Substitutions in an antibody Fv against a Salmonella Icd-like protein

The target was the host cell division inhibitor Icd-like protein of Salmonella enterica, possibly a single domain of it. The modelled site centred on a positively charged helix and took in neighbouring loops and strands.

Target sequence: MRNNRPCFVWRFFSCQQSTYHTVTATSEREARAQLPDAPCLFAARIRVEGCAMFKIIVTSTDHATGCTTRVTLRQTYKTLKGAEKAAQRLAYVCSPDGRTITFTRDADVQEVRHA

Starting Fv: VH: EVQLVQSGPELKKPGASVKVSCKASGYTFTSSRLNWVRQAPGQGLEWMGWIDPKDSETTYADDFKGRFVFSLDTSVSTAYLQISSLKAEDTAVYYCERLGPPNNWGQGTLVTVSS VL: DIQVTQSPSSLSASVGDRVTITCITSTDVDLDINWYQQKPGKVPKLLISGTDFLRPGVPSRFSGSGSGTDFTLTISSLQPEDVATYYCLQDRDETDTFGQGTKVEIK

Folding the sequences together gives this model.
Amino acid sequence: MRNNRPCFVWRFFSCQQSTYHTVTATSEREARAQLPDAPCLFAARIRVEGCAMFKIIVTSTDHATGCTTRVTLRQTYKTLKGAEKAAQRLAYVCSPDGRTITFTRDADVQEVRHA
Amino acid sequence: EVQLVQSGPELKKPGASVKVSCKASGYTFTSSRLNWVRQAPGQGLEWMGWIDPKDSETTYADDFKGRFVFSLDTSVSTAYLQISSLKAEDTAVYYCERLGPPNNWGQGTLVTVSS
Amino acid sequence: DIQVTQSPSSLSASVGDRVTITCITSTDVDLDINWYQQKPGKVPKLLISGTDFLRPGVPSRFSGSGSGTDFTLTISSLQPEDVATYYCLQDRDETDTFGQGTKVEIK
Repeated sequence: MRNNRPCFVWRFFSCQQSTYHTVTATSEREARAQLPDAPCLFAARIRVEGCAMFKIIVTSTDHATGCTTRVTLRQTYKTLKGAEKAAQRLAYVCSPDGRTITFTRDADVQEVRHA
Repeated sequence: EVQLVQSGPELKKPGASVKVSCKASGYTFTSSRLNWVRQAPGQGLEWMGWIDPKDSETTYADDFKGRFVFSLDTSVSTAYLQISSLKAEDTAVYYCERLGPPNNWGQGTLVTVSS
Repeated sequence: DIQVTQSPSSLSASVGDRVTITCITSTDVDLDINWYQQKPGKVPKLLISGTDFLRPGVPSRFSGSGSGTDFTLTISSLQPEDVATYYCLQDRDETDTFGQGTKVEIK
């Protein structure tokens, strides 16, 4: 099942600076984590387009030993093209003799949605 | 085997134009972005921008907006860098870089601009 | 464009020394820092992608670390073949940015 959580522009009034901070987040907790000072009072939440996020899964295989490792990178990307750019630099195919592949690193982009 | 073969060195006068080519082989040309990177003599690397062969989308670094134009000829798997109104400070080696997999660099093209 | 500052601009060290190169970005790039090596007279070579993913075939004395805005390339025991200029590159946004480079020499 695929869920696409809405994003919001959050406005908070900074008591320290007597002005507004504006941040984009899917929840108030995430929004408050971005604020540079305290206390900050909630002022507005404005719905914007949904927050699709992308992550990269790296699968490394040593073909001489058959050992495979798989890790989901901590980075998140807001666009598919941004994730694909990063994945291209991460991926690797090693074939020292030009005939036999000895190592591969696959970098696959997956869309991630919040429940 | 992935290869990026660039055109030969160029000697130009100020005010002229130059077109550097980067011919790709050994992979599906539309599968990876191509970066253009400049290196003036004795200086560091400067990222100039990229072109995506899939849709011809381009992005230029701020310092390279204007006189620098990326283009493609997909029928011969070739990317081009055109520099117009050449100045002495354009003297540099110009590289094309395929992001991957794996990451590969062309051999570089020296463009010399002198009176 | 995101600014990227490397330090030091150059360094000279003895064989066997631990060498540390620092890369600082003007905004949070998460883990999107890459390290390139350029030996004299050669084309650049990607060593590390995504902060700490070593390219296969790169010696294990090379490592990367950091997050956010502060990143480090470490050579645990400098070897003569490591004489090169090293560049970090951020690729977080639609534009990439190289640091200015760090020239590493042997004393």

Nothing was measured in a lab; both the structures and the effect of each substitution were computed. Binder residues are marked HC for the heavy chain or LC for the light chain, and unmarked residues are the target's. Numbering runs sequentially along each chain and follows no antibody scheme.

In the starting design, acidic binder side chains formed salt bridges with the helix residues K81, K85 and R89. CDR-L1 lay against Q75 and Y77, while CDR-L2 covered a more hydrophobic surface including L73, L90 and Y92. Each variant was made from the best design so far and compared with it.

The predicted effect of HC G100H on binding was unfavorable. This CDR-H3 glycine had only grazed Q88, and the histidine variant could not be placed reliably on the target. The loop may need the small size or backbone freedom of glycine.

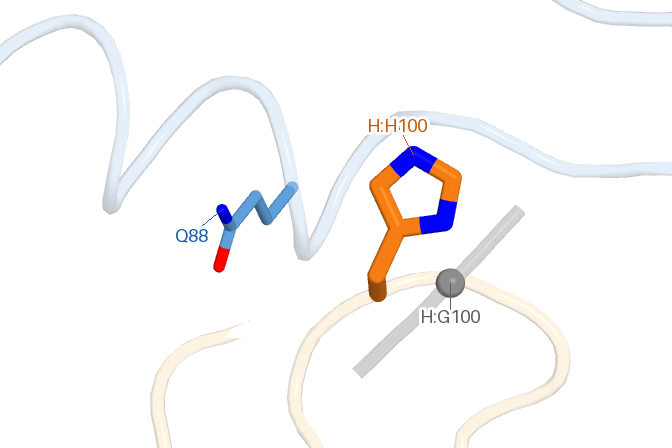
HC G100H is shown with Q88, with the old side chain in gray, the new one in orange and the target in blue. Each close-up shows one of several predicted models, with close polar atoms joined by dashes; only those that persist from model to model count as bonds in the text.

There was reason to expect that LC L89F weakened binding. The CDR-L3 leucine had been in marginal contact with target R89, whereas phenylalanine packed against it, and LC D30 gained a hydrogen bond to the T76 backbone. These added contacts did not explain the loss.

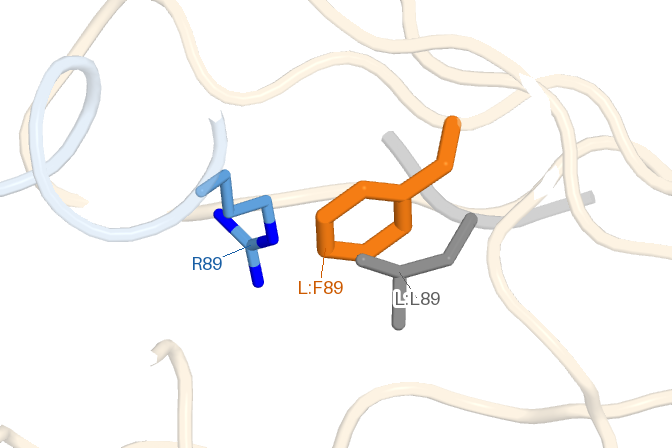
LC L89F is shown beside target R89.

Under LC P56R, predicted binding was impaired. The CDR-L2 proline had rested on Y92 and F103. Arginine kept both contacts and reached C94, and the bond from LC D30 to the T76 backbone appeared again. The cost may have come from giving up proline's rigidity.

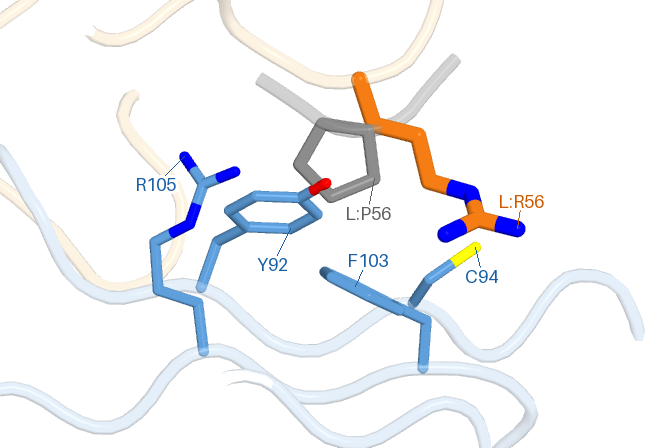
LC P56R is shown with target Y92, C94, F103 and R105.

Carrying LC P56L, the binder was predicted to bind worse than the best design so far. Leucine stayed on Y92 but exchanged F103 for C94, which suggested that hydrophobic character alone could not stand in for the proline ring.

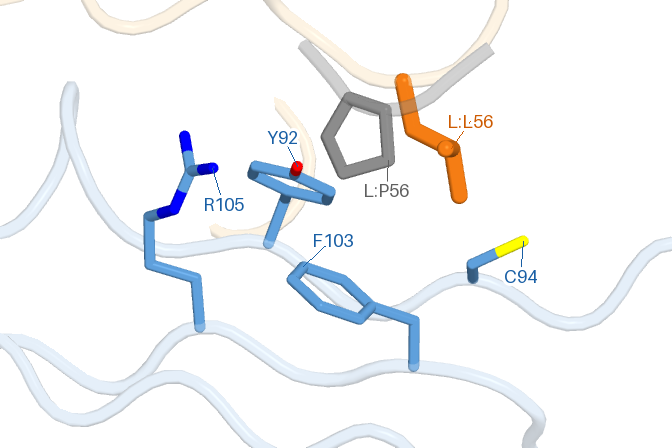
LC P56L is shown with target Y92, C94, F103 and R105.

With LC D30T, the modelled binder held the target about as firmly as before. Aspartate and threonine both lay against Q75 from CDR-L1, so that contact apparently did not need a negative charge. The substitution was not kept.

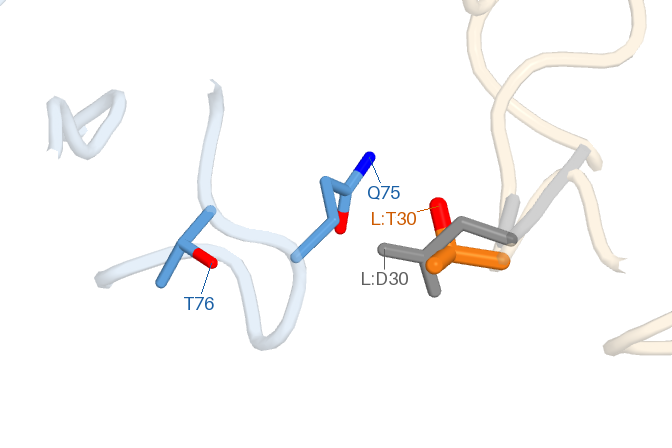
LC D30T is shown near target Q75 and T76.

For LC D91L, the computed verdict was a large loss. This CDR-L3 aspartate had made a salt bridge with R89 and a backbone hydrogen bond to K85. No dependable pose emerged with leucine, which would remove a charge partner from R89 and put a nonpolar group in a very polar part of the interface.

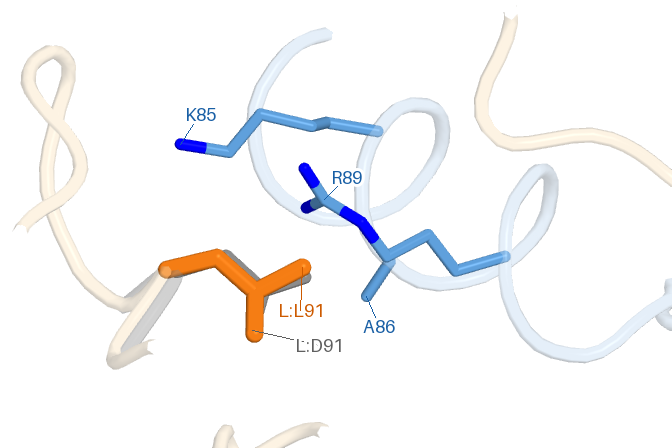
LC D91L is laid onto the earlier design's pose, with target K85, A86 and R89.

HC L99Y had a strongly unfavorable effect on predicted binding. The CDR-H3 leucine had packed against R89, and the tyrosine variant's position on the target was uncertain. A larger, rigid ring may not have fitted among the side chains already surrounding that arginine.

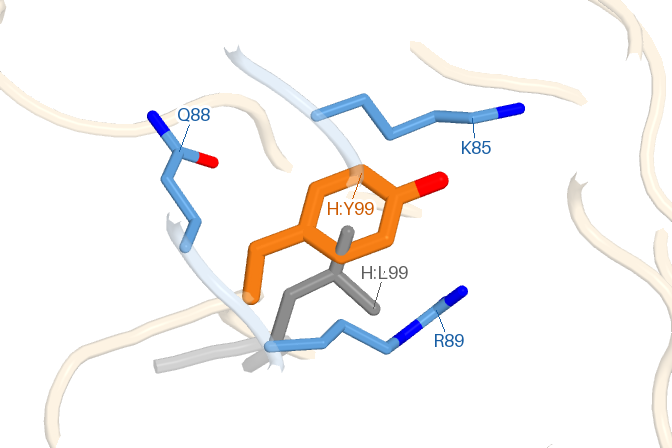
HC L99Y is shown with target K85, Q88 and R89.

HC G100D was expected to make binding much weaker. Where glycine had lightly brushed Q88, aspartate gave no trustworthy arrangement of the complex. Although the helix was basic, an extra acid here did not help, consistent with a need for glycine in the loop.

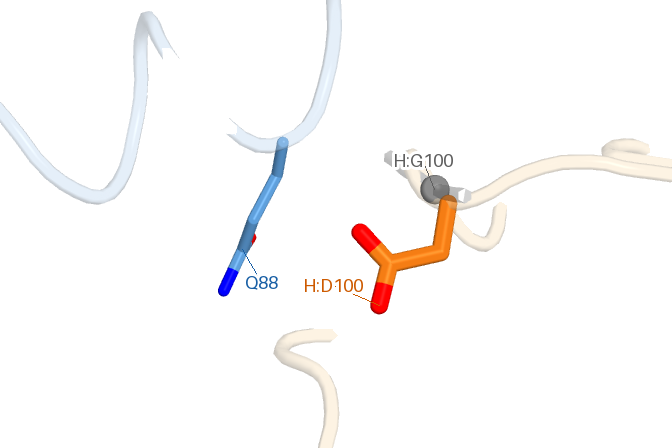
HC G100D is laid onto the earlier design's pose, with target Q88.

Modelled binding under LC R92S was severely impaired. The CDR-L3 arginine had hydrogen bonded to the T76 backbone. Serine was probably too short to reach it, although the variant's pose was too uncertain to confirm this.

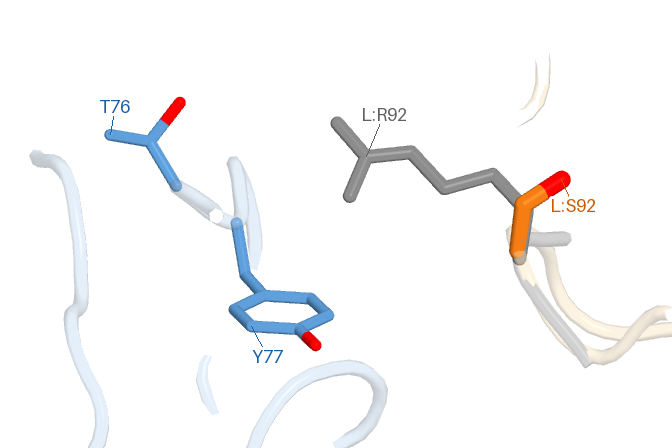
LC R92S is laid onto the earlier design's pose, with target T76 and Y77.

The variant carrying LC D96N was predicted to bind less well than the best design so far. The CDR-L3 aspartate had formed salt bridges with both K85 and R89, and no reliable contacts could be assigned to asparagine. Since the two side chains are nearly the same size, the missing charge was the likely cause.

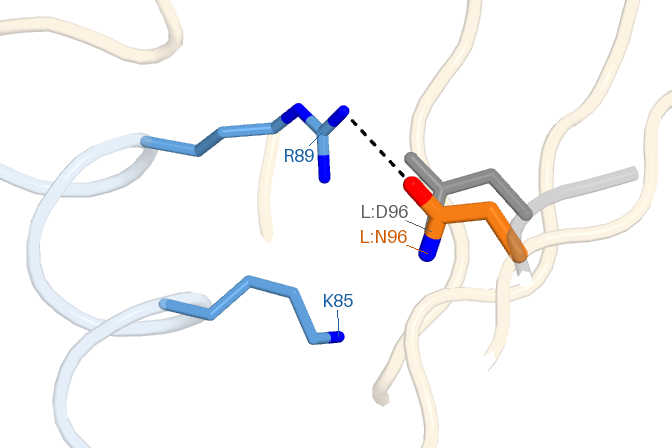
LC D96N is shown with target K85 and R89.

With LC S49D, the binder's predicted hold on the target was far less firm. This framework serine had hydrogen bonded to the R89 backbone and sat against L90. The variant had no well-defined pose, perhaps because a carboxylate is poorly suited to a spot beside a backbone carbonyl and a leucine.

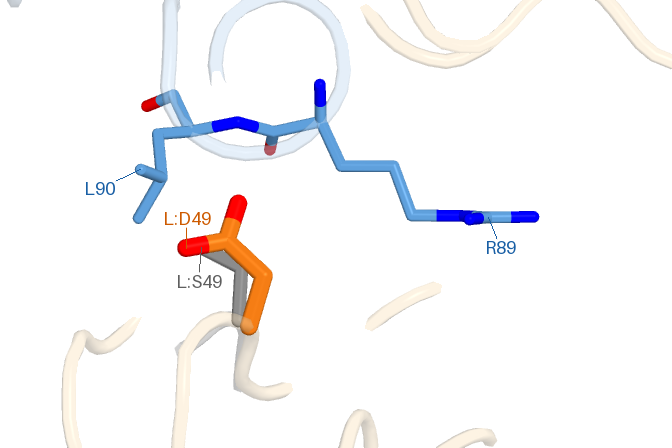
LC S49D is laid onto the earlier design's pose, with target R89 and L90.

The computed verdict on LC P56T was a loss. Proline's contacts with Y92 and F103 gave way to a complex that could not be modelled with confidence. Charged, hydrophobic and small polar replacements had now all fallen short, pointing to a role for proline in shaping the loop.

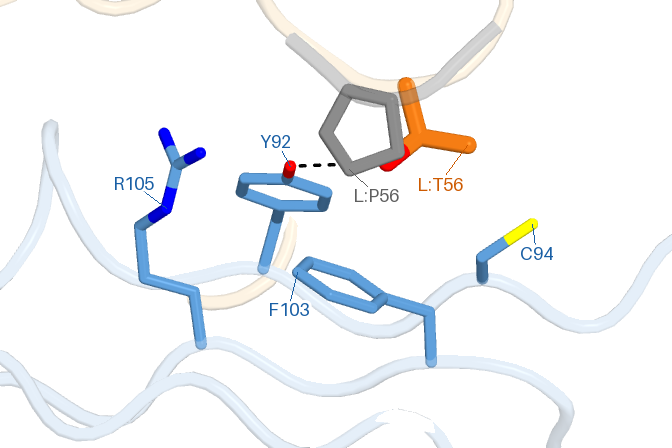
LC P56T is shown with target Y92, C94, F103 and R105.

The effect of HC G100E on binding was computed to be unfavorable. Like histidine and aspartate, glutamate left the pose unresolved. Glycine's faint contact with Q88 offered little to lose, so tight space or backbone geometry seemed the best explanation for all three.

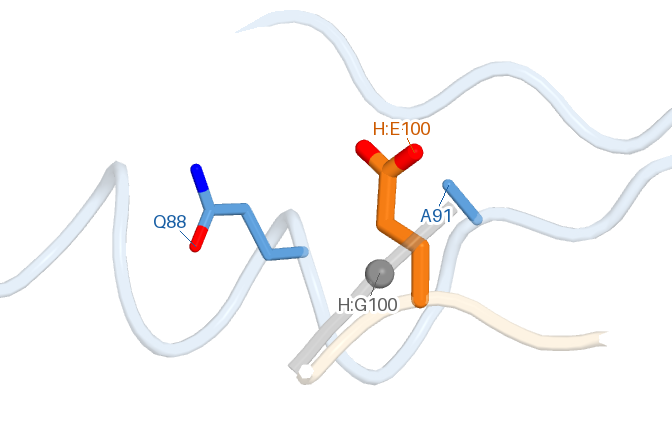
HC G100E is shown near target Q88 and A91.

There were grounds to expect weaker binding from HC R33E. The CDR-H1 arginine had sat close to the like charges of K81 and K85, but it had also packed on K85, hydrogen bonded to the K81 backbone and made a backbone hydrogen bond to Q88. Glutamate lost these contacts and met a like charge of its own in E84.

Nearby, HC S32 replaced HC S31 in bonding to Q88, HC W50 settled against K81, and HC K54 came close to that lysine's positive charge. LC L54 lost its backbone bond to R105, and LC P56 its contact with F103. Reversing the charge appeared to trade one repulsion for another while sacrificing packing.

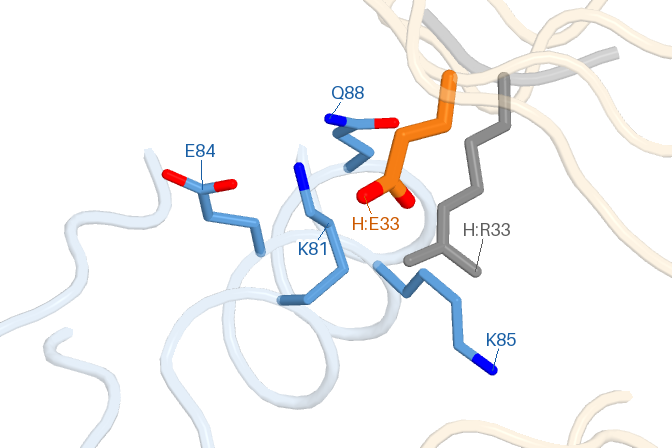
HC R33E is shown with target K81, E84, K85 and Q88.

Under HC R33I, predicted binding was greatly improved. Isoleucine gave up the bond to the K81 backbone, but it kept the backbone hydrogen bond to Q88 and packed against both K85 and Q88. HC W50 gained packing on K81 and K85, as did HC D52 on K81. The gain came despite losing the HC S31 backbone bond to Q88, the HC E57 salt bridge with K81 and the LC F53 contact with V58.

Lysine has a long hydrocarbon stem, and isoleucine probably suited that surface while avoiding the repulsions that arginine and glutamate had each met. This variant became the best design so far, and HC R33I was carried forward.

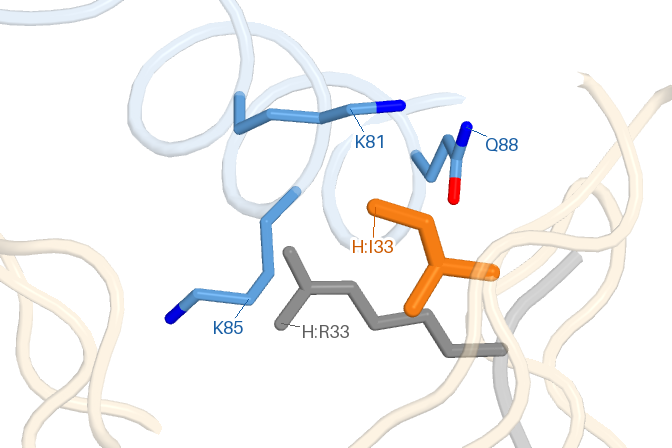
HC R33I is shown with target K81, K85 and Q88.

Carrying LC L89G as well, the binder was predicted to bind worse than the best design so far. Leucine's slight contact with target R89 disappeared, though LC T95 gained a backbone hydrogen bond to K85. With phenylalanine also unfavorable, leucine may have been the size that best supported the surrounding binder residues.

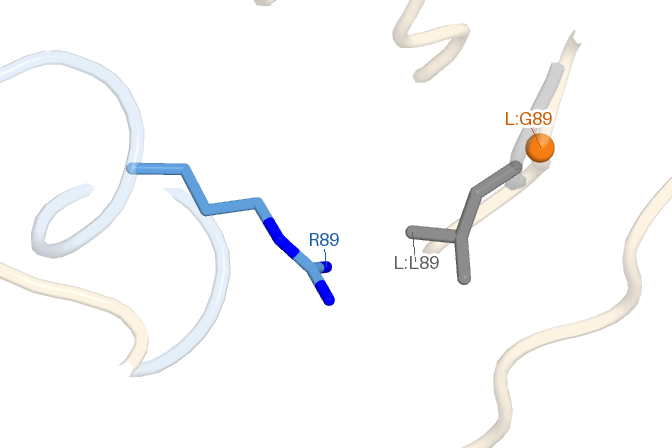
LC L89G is shown with target R89.

With LC L54Y, the modelled binder held the target more firmly. By this stage the CDR-L2 leucine only skimmed Y92 and R105, and tyrosine did the same, so the contacts did not account for the gain. The substitution joined HC R33I in the best design so far.

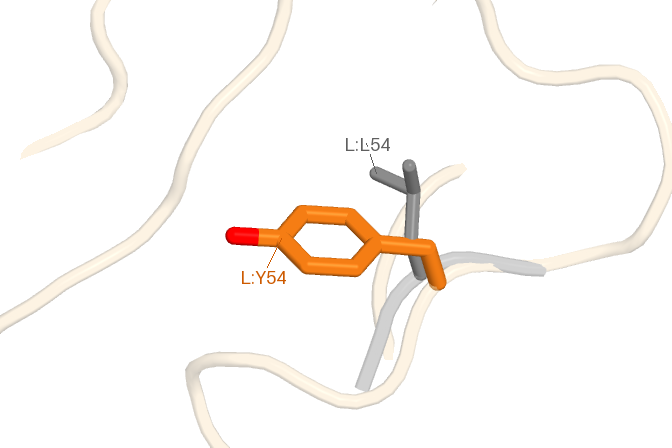
LC L54Y is shown with no target residue close enough to be drawn.

For HC S31L, the computed verdict was neutral. Serine and leucine alike made only glancing contact with Q88 from CDR-H1, suggesting that the larger side chain found little to pack against. It was not kept.

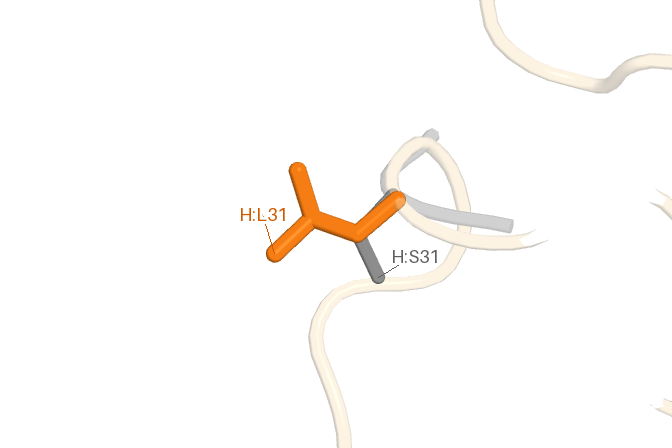
HC S31L is shown with no target residue close enough to be drawn.

The best design overall combined HC R33I and LC L54Y. It was predicted to bind far better than the starting Fv, with moderate confidence in the modelled interface.

Final Fv: VH: EVQLVQSGPELKKPGASVKVSCKASGYTFTSSILNWVRQAPGQGLEWMGWIDPKDSETTYADDFKGRFVFSLDTSVSTAYLQISSLKAEDTAVYYCERLGPPNNWGQGTLVTVSS VL: DIQVTQSPSSLSASVGDRVTITCITSTDVDLDINWYQQKPGKVPKLLISGTDFYRPGVPSRFSGSGSGTDFTLTISSLQPEDVATYYCLQDRDETDTFGQGTKVEIK

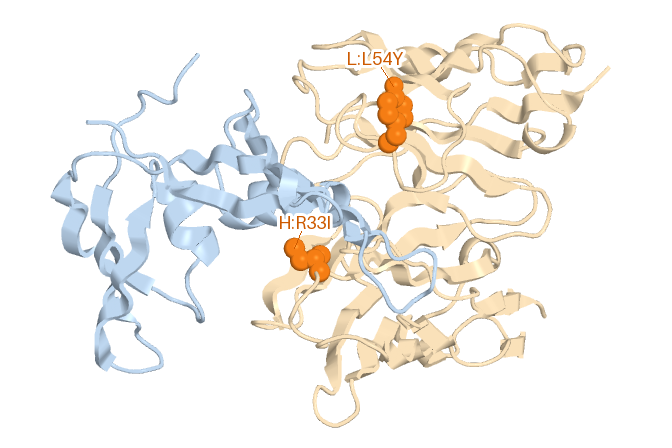
The whole final complex is shown with the target in pale blue, the binder in pale orange and the side chains changed by HC R33I and LC L54Y as orange spheres.

Taken together, the predictions favored a binder that paired acids with the charged tips of the helix residues and laid nonpolar side chains along their stems. LC D91, LC D96 and HC E97 formed salt bridges with R89, LC D96 also served K85, and HC D52 and HC D55 paired with K81. Of these acids, only the two on the LC were varied, and both appeared to need their charge. The packing came from HC I33, HC W50 and HC L99, with an aliphatic side chain preferred over the alternatives tried at HC 33 and HC 99.

Around that core, the predictions favored arginine at LC 92 to reach the T76 backbone, serine at LC 49, proline at LC 56 against Y92, leucine at LC 89, glycine at HC 100 and, for unclear reasons, tyrosine at LC 54. LC 30 and HC 31 each tolerated the one substitution tried. They argued against aromatic bulk beside target R89, and against adding acids simply because the helix was basic: new carboxylates at HC 33, HC 100 and LC 49 all lowered predicted binding.